Mutating a minibinder against a Rubrobacter protein

The starting design was a 75-residue minibinder set against a putative distant relative of homeotic protein bithoraxoid from Rubrobacter, possibly a single domain of that protein. All structures and binding outcomes described here were computed, not measured.

Target sequence: MSERNEGSQDAARSVGDVISALKSLSGDIESCAVVGPDGEVVYSDQADGVERQRSRAMLSALVGLAARAARSAGKEHVEQVRVKTGEGNLLLVRLPDGGTLAATTGPEARVGLALYDMRNVRPELSRALGAGNGTGGDAV

Starting binder sequence: MIIVYDPKDNKIRIEFAFKDFDDLKRFASSSSGPPAELFRDLYRILKALYNFEGKPTNYDFYLEIDLPPDDDDDD

Backbone model:
């Protein structure tokens, strides 16, 4: 019995639906999160638990680091970030509202293609974020 | 830690190869202003990566930040 599914379905897709489509299009992407302009994670496709909370802490620190580094270079914002480790990649792409789309990949991922797909989804994601602000369907 | 701003590509590249957290922690607790904040953020990132992956590893941490292009007045 779904009351969360109200209003015009054609007008906007949920953040979760947009992210699912992105992951289907870009096979190297393993997980996604959205960080709001205030640095707070507002969406994550990871299950609740210790791993999700660690990811939230890392994302918050990374967004802050990138912003500070950009200011040191005389810039007001960051376009994208790549973190490469031995275990994979963490990719961040700027959203128009000042938030951030984050995704993880494995170590063998084609990072350029993943970043391209993430950049291309930004208009649809921004619409979903604006339309779905504070929805009760934020079950993840 | 090496921080390089490359104006040709409009990128900041950070290479960080600490063998343990103690050196980074000492840098983060030294003093003042933006350098201390930068080291503190690096410490948080590495701590989260360490806890996320379960075991400490001695590997290079490579961070690449793409900046917006300059607003050059081309006329």
């Amino acid at each position: 019995m779904s009351e969360r599914n109200e209003g015009s379905q054609d007008a906007a897709r949920s953040v979760g639906d947009v992210i699912s489509a992105l992951k289907s299009l870009s096979g190297d992407i393993e997980s996604c999160a959205v960080v709001g302009p205030d640095g707070e994670v507002v969406y994550s496709d990871q299950a609740d638990g210790v791993e999700r909370q660690r990811s939230r802490a890392m994302l918050s620190a990374l967004v802050g680091l990138a912003a500070r580094a950009a200011r040191s270079a005389g810039k007001e914002h960051v376009e994208q970030v790549r973190v490469k480790t031995g275990e994979g990649n963490l990719l961040l792409v700027r959203l128009p509202d000042g938030g951030t789309l984050a995704a993880t990949t494995g170590p063998e991922a084609r990072v350029g293609l993943a970043l391209y797909d993430m950049r291309n989804v930004r208009p649809e994601l921004s619409r979903a974020l604006g339309a779905g602000n504070g929805t009760g369907g934020d079950a993840v | 830690m090496i921080i390089v701003y490359d104006p040709k590509d409009n990128k900041i590249r950070i290479e960080f190869a600490f063998k343990d957290f103690d050196d980074l922690k000492r840098f983060a607790s030294s003093s003042s202003g933006p350098p201390a904040e930068l080291f503190r953020d690096l410490y948080r990132i590495l701590k989260a990566l360490y806890n996320f992956e379960g075991k400490p590893t001695n590997y290079d941490f490579y961070l690449e930040i793409d900046l917006p292009p300059d607003d050059d007045d081309d006329d």

The binder's third strand ran alongside a target strand, forming backbone hydrogen bonds from target Glu79 to Lys84. Its second helix lay against a target helix, covering Met58, Ala61, Leu62 and Leu65, while binder Asp41 formed a salt bridge with target Arg68. Each trial mutated the binder and was compared with the parent sequence, the best design up to that point.

In trial 1, D60E+E64A gave a poorer predicted binder. In the third strand, binder Asp60 had only grazed target Lys84 and Thr85, and Glu64 had paired backbones with target Arg82. Alanine favors strands less and removes a negative charge near that arginine, but the variant could not be placed reliably, leaving the cause uncertain.

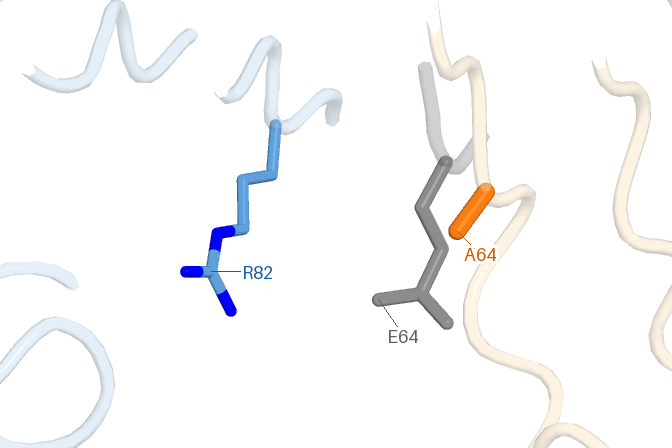
E64A near target Arg82, with the variant laid onto the earlier pose, the old side chain gray, the new one orange and target residues blue. Each close-up shows one of several predicted models, with close polar atoms joined by dashes; only those that persist from model to model count as bonds in the text.

Trial 2, Y59E+I65L, left predicted affinity about the same. Binder loop residue 59 traded packing on target Thr85 for packing and a hydrogen bond at the backbone of Gly86. In the third strand, leucine met target Ala66, Val78 and Val81 just as isoleucine had, suggesting an even exchange. The parent sequence stayed.

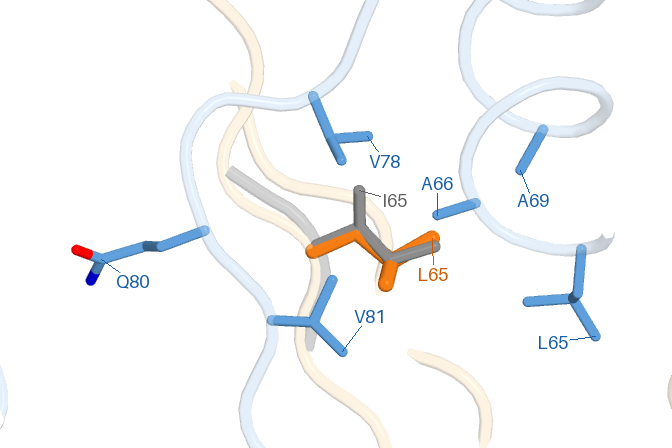
I65L among target Leu65, Ala66, Ala69, Val78, Gln80 and Val81.

With D60W+F61I in trial 3, computed binding went up. Where aspartate had hardly reached the target, binder Trp60 lay across Lys84, Thr85 and Gly86. Binder Ile61 kept phenylalanine's contact with target Val83 and added Thr85. A broad ring can cover backbone and the nonpolar stem of a lysine, and isoleucine suits strands, so either may have helped. This became the parent sequence.

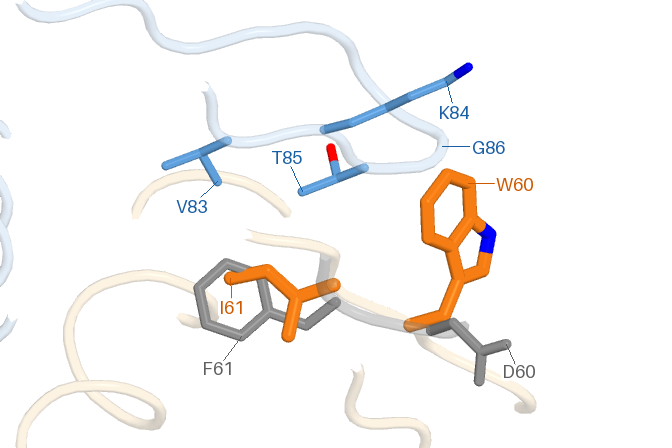
D60W and F61I beside target Val83, Lys84, Thr85 and Gly86.

Trial 4 tested E37D+E64R, and predicted affinity decreased. Binder Glu37, in the second helix, had formed a salt bridge with target Arg68. Aspartate has less reach, and arginine at position 64 would bring a positive charge near target Arg82. Both are plausible costs, although no dependable pose emerged to show them.

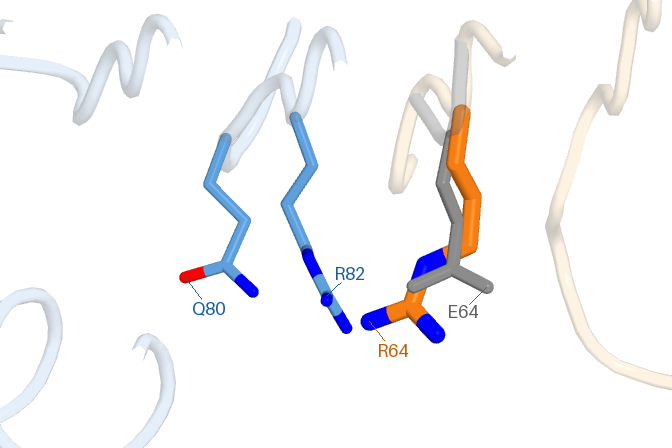
E64R near target Gln80 and Arg82.

L63R+D66S, in trial 5, produced a large predicted loss. Within the third strand, binder Leu63 had rested on target Val83, and Asp66 had hydrogen-bonded to Gln80 while pairing backbones with Glu79 and Gln80. The variant's placement was uncertain, but putting a charge against a hydrophobic surface was a likely penalty.

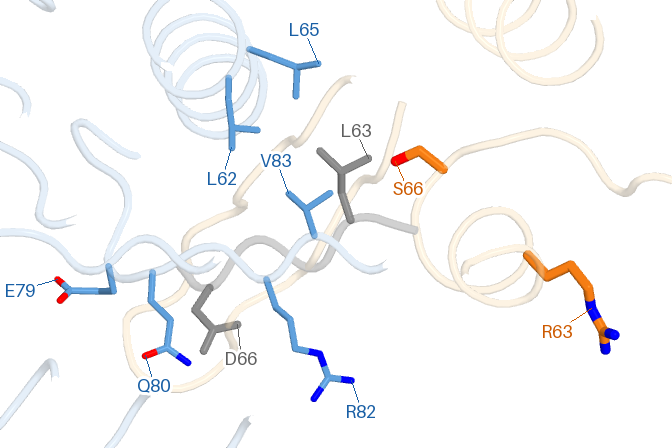
L63R and D66S near target Leu62, Leu65, Glu79, Gln80, Arg82 and Val83, with the variant laid onto the earlier pose.

Computed binding went down with W60F+I61V in trial 6. Binder Phe60 merely brushed target Lys84 and Thr85, which tryptophan had covered, and Val61 kept target Thr85 but lost Val83. The smaller side chains apparently left this end of the strand less well packed.

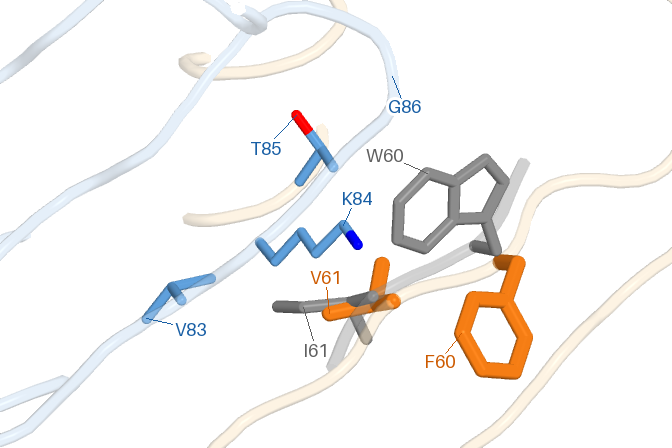
W60F and I61V beside target Val83, Lys84, Thr85 and Gly86.

In trial 7, I45A+L63I made a better predicted binder. Helix residue Ile45 had touched target Met58, Ala61 and Leu62, whereas alanine touched Ala61 and Leu65. Binder Glu37 and Leu38 gained packing on target Arg68, so the smaller residue may have let the helices settle differently. Binder Ile63 kept the contact with target Val83, using a beta-branched side chain suited to strands. Both mutations were carried forward.

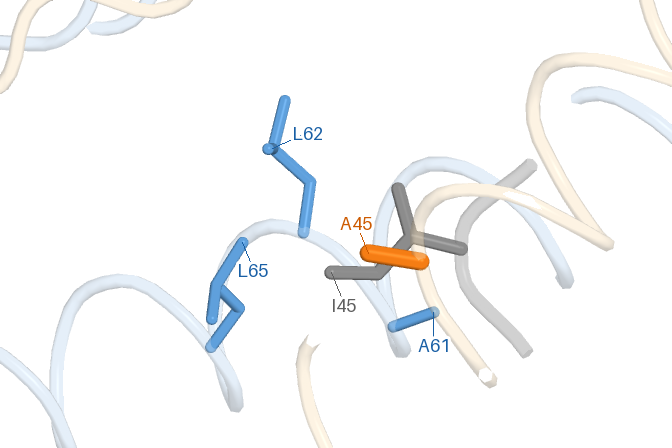
I45A near target Ala61, Leu62 and Leu65, with the old binder laid onto the new pose.

Trial 8 introduced E53F+Y62I, for a predicted gain. At the end of the second helix, binder Phe53 gave up glutamate's hydrogen bond to target Thr85 but packed on Thr85, Glu87 and Gly88. Removing an acid beside target Glu87 may also have eased repulsion. Binder Ile62 lost tyrosine's packing on target Lys84 while preserving their backbone pairing. This variant became the parent sequence.

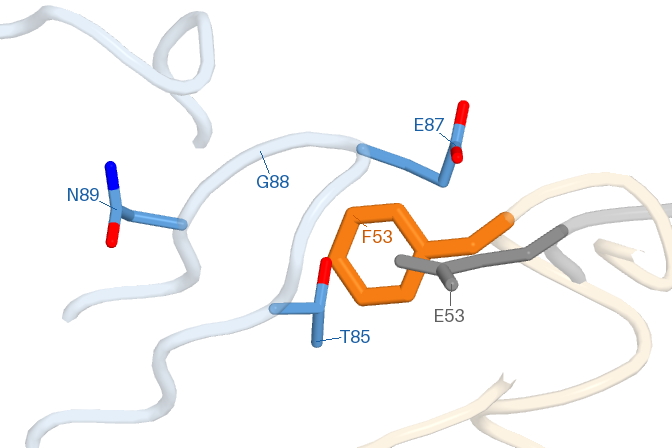
E53F against target Thr85, Glu87, Gly88 and Asn89.

Predicted affinity fell in trial 9, with L42A+Y59Q. Binder helix residue Leu42 had packed on target Leu65, which alanine scarcely reached. Binder Gln59 hydrogen-bonded to the backbone of target Gly86, where tyrosine had lacked a steady contact, but Phe53 and Trp60 lost target Thr85. The new bond apparently did not repay the lost packing.

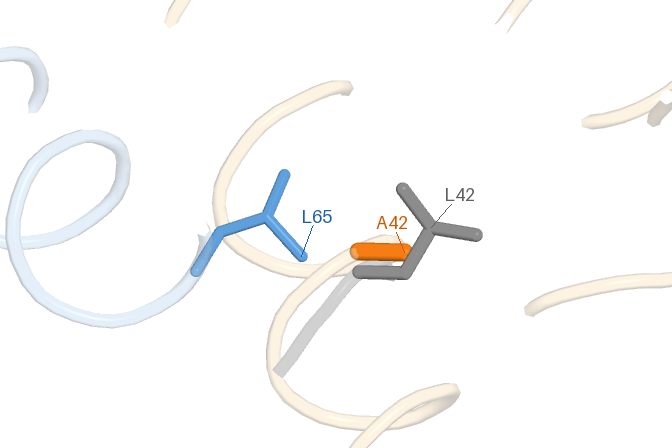
L42A beside target Leu65.

L49T+D66E, the pair in trial 10, was a poorer predicted binder. Binder Leu49 had spanned target Met58 and Val83, linking the target's helix and strand, but threonine reached only Met58. Binder Glu66 reproduced aspartate's contacts with target Glu79 and Gln80, making the shorter, more polar helix residue the likelier cause.

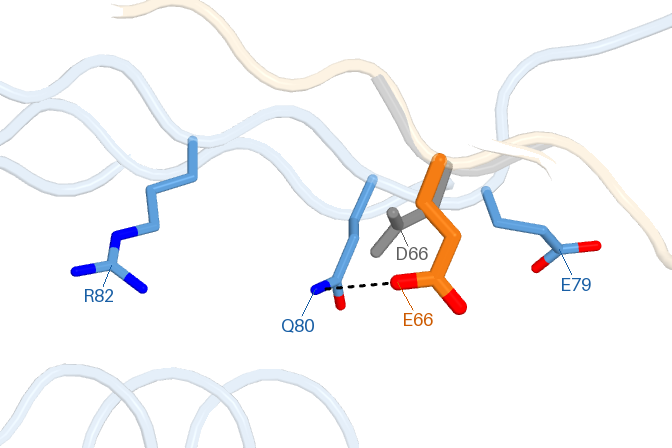
D66E near target Glu79, Gln80 and Arg82.

For F52M+I63F in trial 11, computed binding dropped sharply. Binder Phe52, in the second helix, had packed on target Ser55, Met58 and Thr104, and methionine retained only Met58. Binder Phe63 added target Leu62 and Leu65 to its Val83 contact, yet binder Ile61 lost Val83. The ring at 63 may have crowded the interface as packing at 52 thinned.

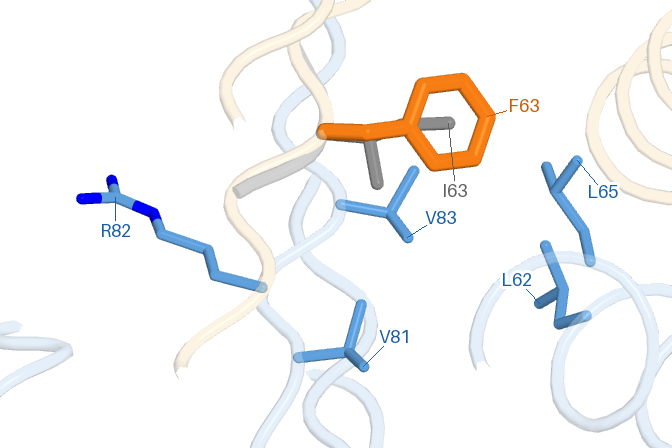
I63F among target Leu62, Leu65, Val81, Arg82 and Val83.

Trial 12, E37D+W60Q, brought a predicted loss. Binder Asp37 still touched target Arg68 but no longer formed the salt bridge. Binder Gln60 only skimmed target Lys84, Thr85 and Gly86. Glutamate's length and tryptophan's broad face may both have been missed.

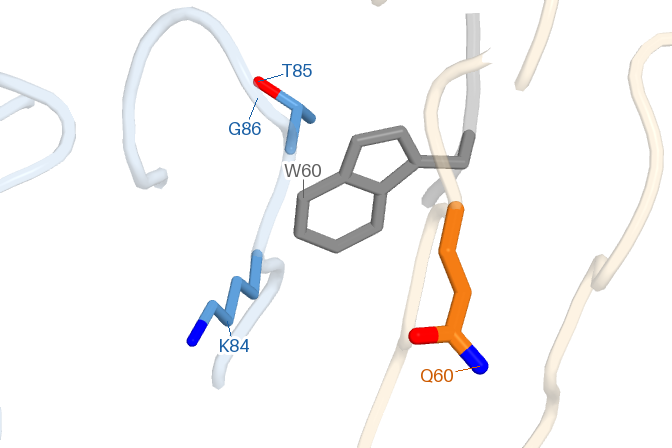
W60Q beside target Lys84, Thr85 and Gly86.

With Y5L+I65L in trial 13, predicted affinity decreased. In the first strand, binder Leu5 largely lost tyrosine's contact with target Ala73. The pose shifted, and binder Leu65 met target Ala70, Lys75 and Val78 instead of Ala66, Val78 and Val81. Since I65L had been tolerated in trial 2, Y5L or the changed background may have been responsible.

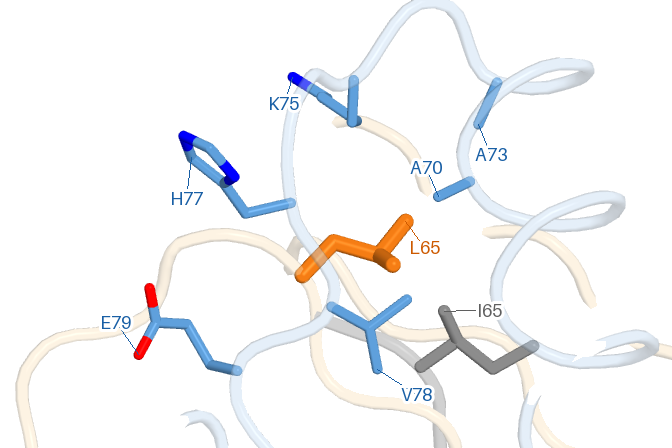
I65L near target Ala70, Ala73, Lys75, His77, Val78 and Glu79, with the old binder laid onto the new pose.

A45W+N51D lowered computed binding in trial 14. Binder Trp45 extended alanine's contacts to target Met58, Leu62 and Val83, but Trp60 lost its packing on target Lys84, Thr85 and Gly86. Helix position 51 stayed in marginal contact with target Arg54. Bulk between the helices may have levered another part of the binder away.

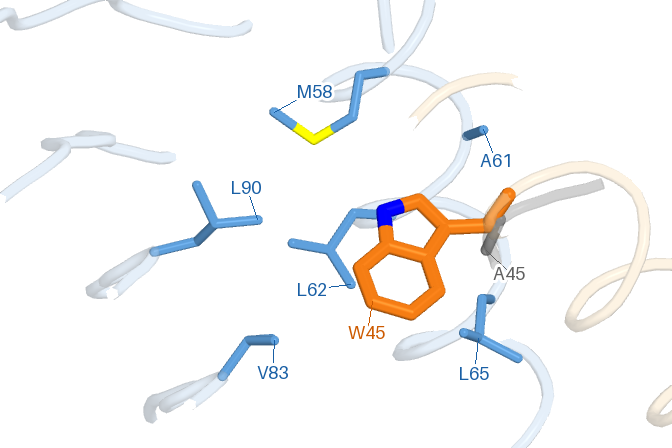
A45W among target Met58, Ala61, Leu62, Leu65, Val83 and Leu90.

In trial 15, L49F+I63L gave a much poorer predicted binder. Binder Phe49 added target Thr85 to leucine's contacts, while Phe53 lost Thr85 and Ile61 lost target Val83. Position 63 still touched Val83. The ring may have displaced its neighbors, though these modest changes hardly explain so large a drop.

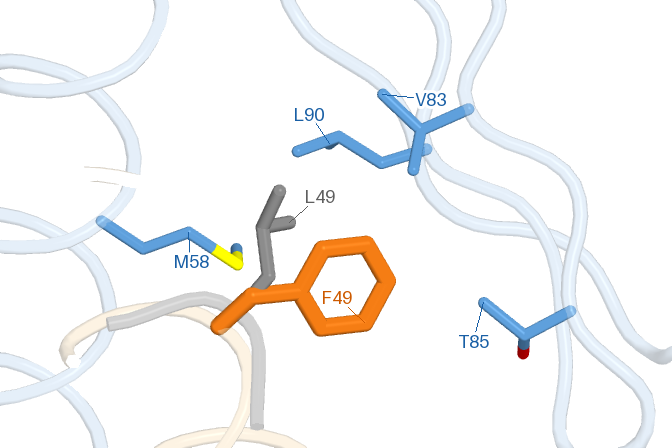
L49F against target Met58, Val83, Thr85 and Leu90.

Trial 16, F52M+I62V, caused a steep predicted loss. Binder Met52 again held only target Met58, giving up Ser55 and Thr104, while Val62 preserved backbone pairing with target Lys84. Both variants containing F52M did much worse, which points to the aromatic ring, although that mutation was never tested alone.

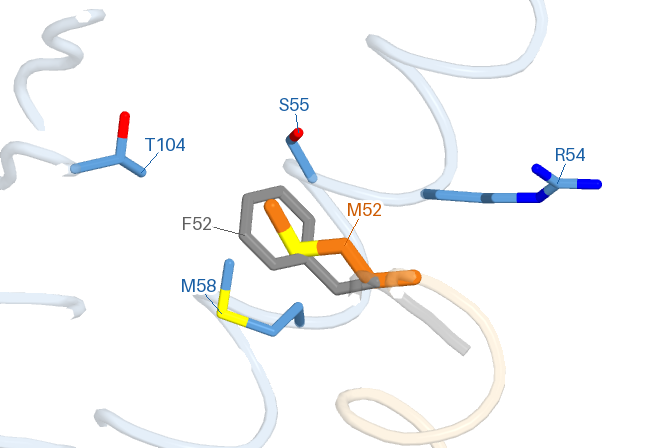
F52M near target Arg54, Ser55, Met58 and Thr104.

The best design came from trial 8 and carried I45A+E53F+D60W+F61I+Y62I+L63I. It was a far better predicted binder than the start, with a confidently modelled interface.

Final binder sequence: MIIVYDPKDNKIRIEFAFKDFDDLKRFASSSSGPPAELFRDLYRALKALYNFFGKPTNYWIIIEIDLPPDDDDDD

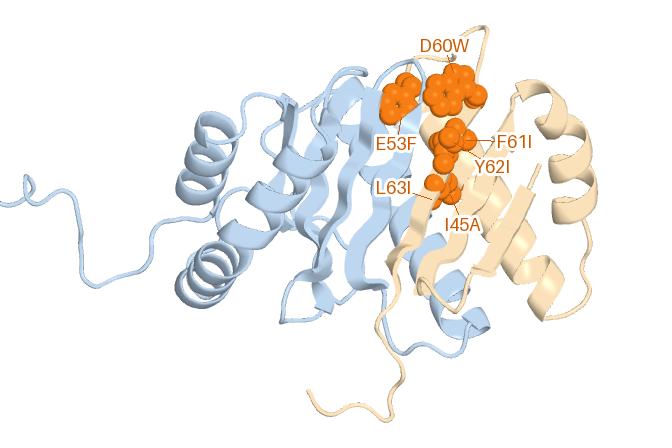
The whole final complex, with the target pale blue, the binder pale orange and side chains that differ from the start as orange spheres.

Against this target, the predictions favored a binder strand paired along target Glu79 to Lys84, with isoleucines at binder positions 61, 63 and 65 packing on the target's valines. They favored aromatic rings at binder Phe52, against target Ser55, Met58 and Thr104, and at Phe53 and Trp60, around target Thr85 to Gly88. The binder helix did best with leucines at 42 and 49 and a small alanine at 45. Acidic residues suited the target's arginines, with binder Glu37 and Asp41 meeting Arg68 and Glu64 meeting Arg82.

The predictions argued against bulky rings at binder positions 45, 49 and 63, arginine at 63 or 64, and smaller side chains at 5, 37, 42, 49, 52 and 60. Because mutations came in pairs, these individual preferences remain inferences.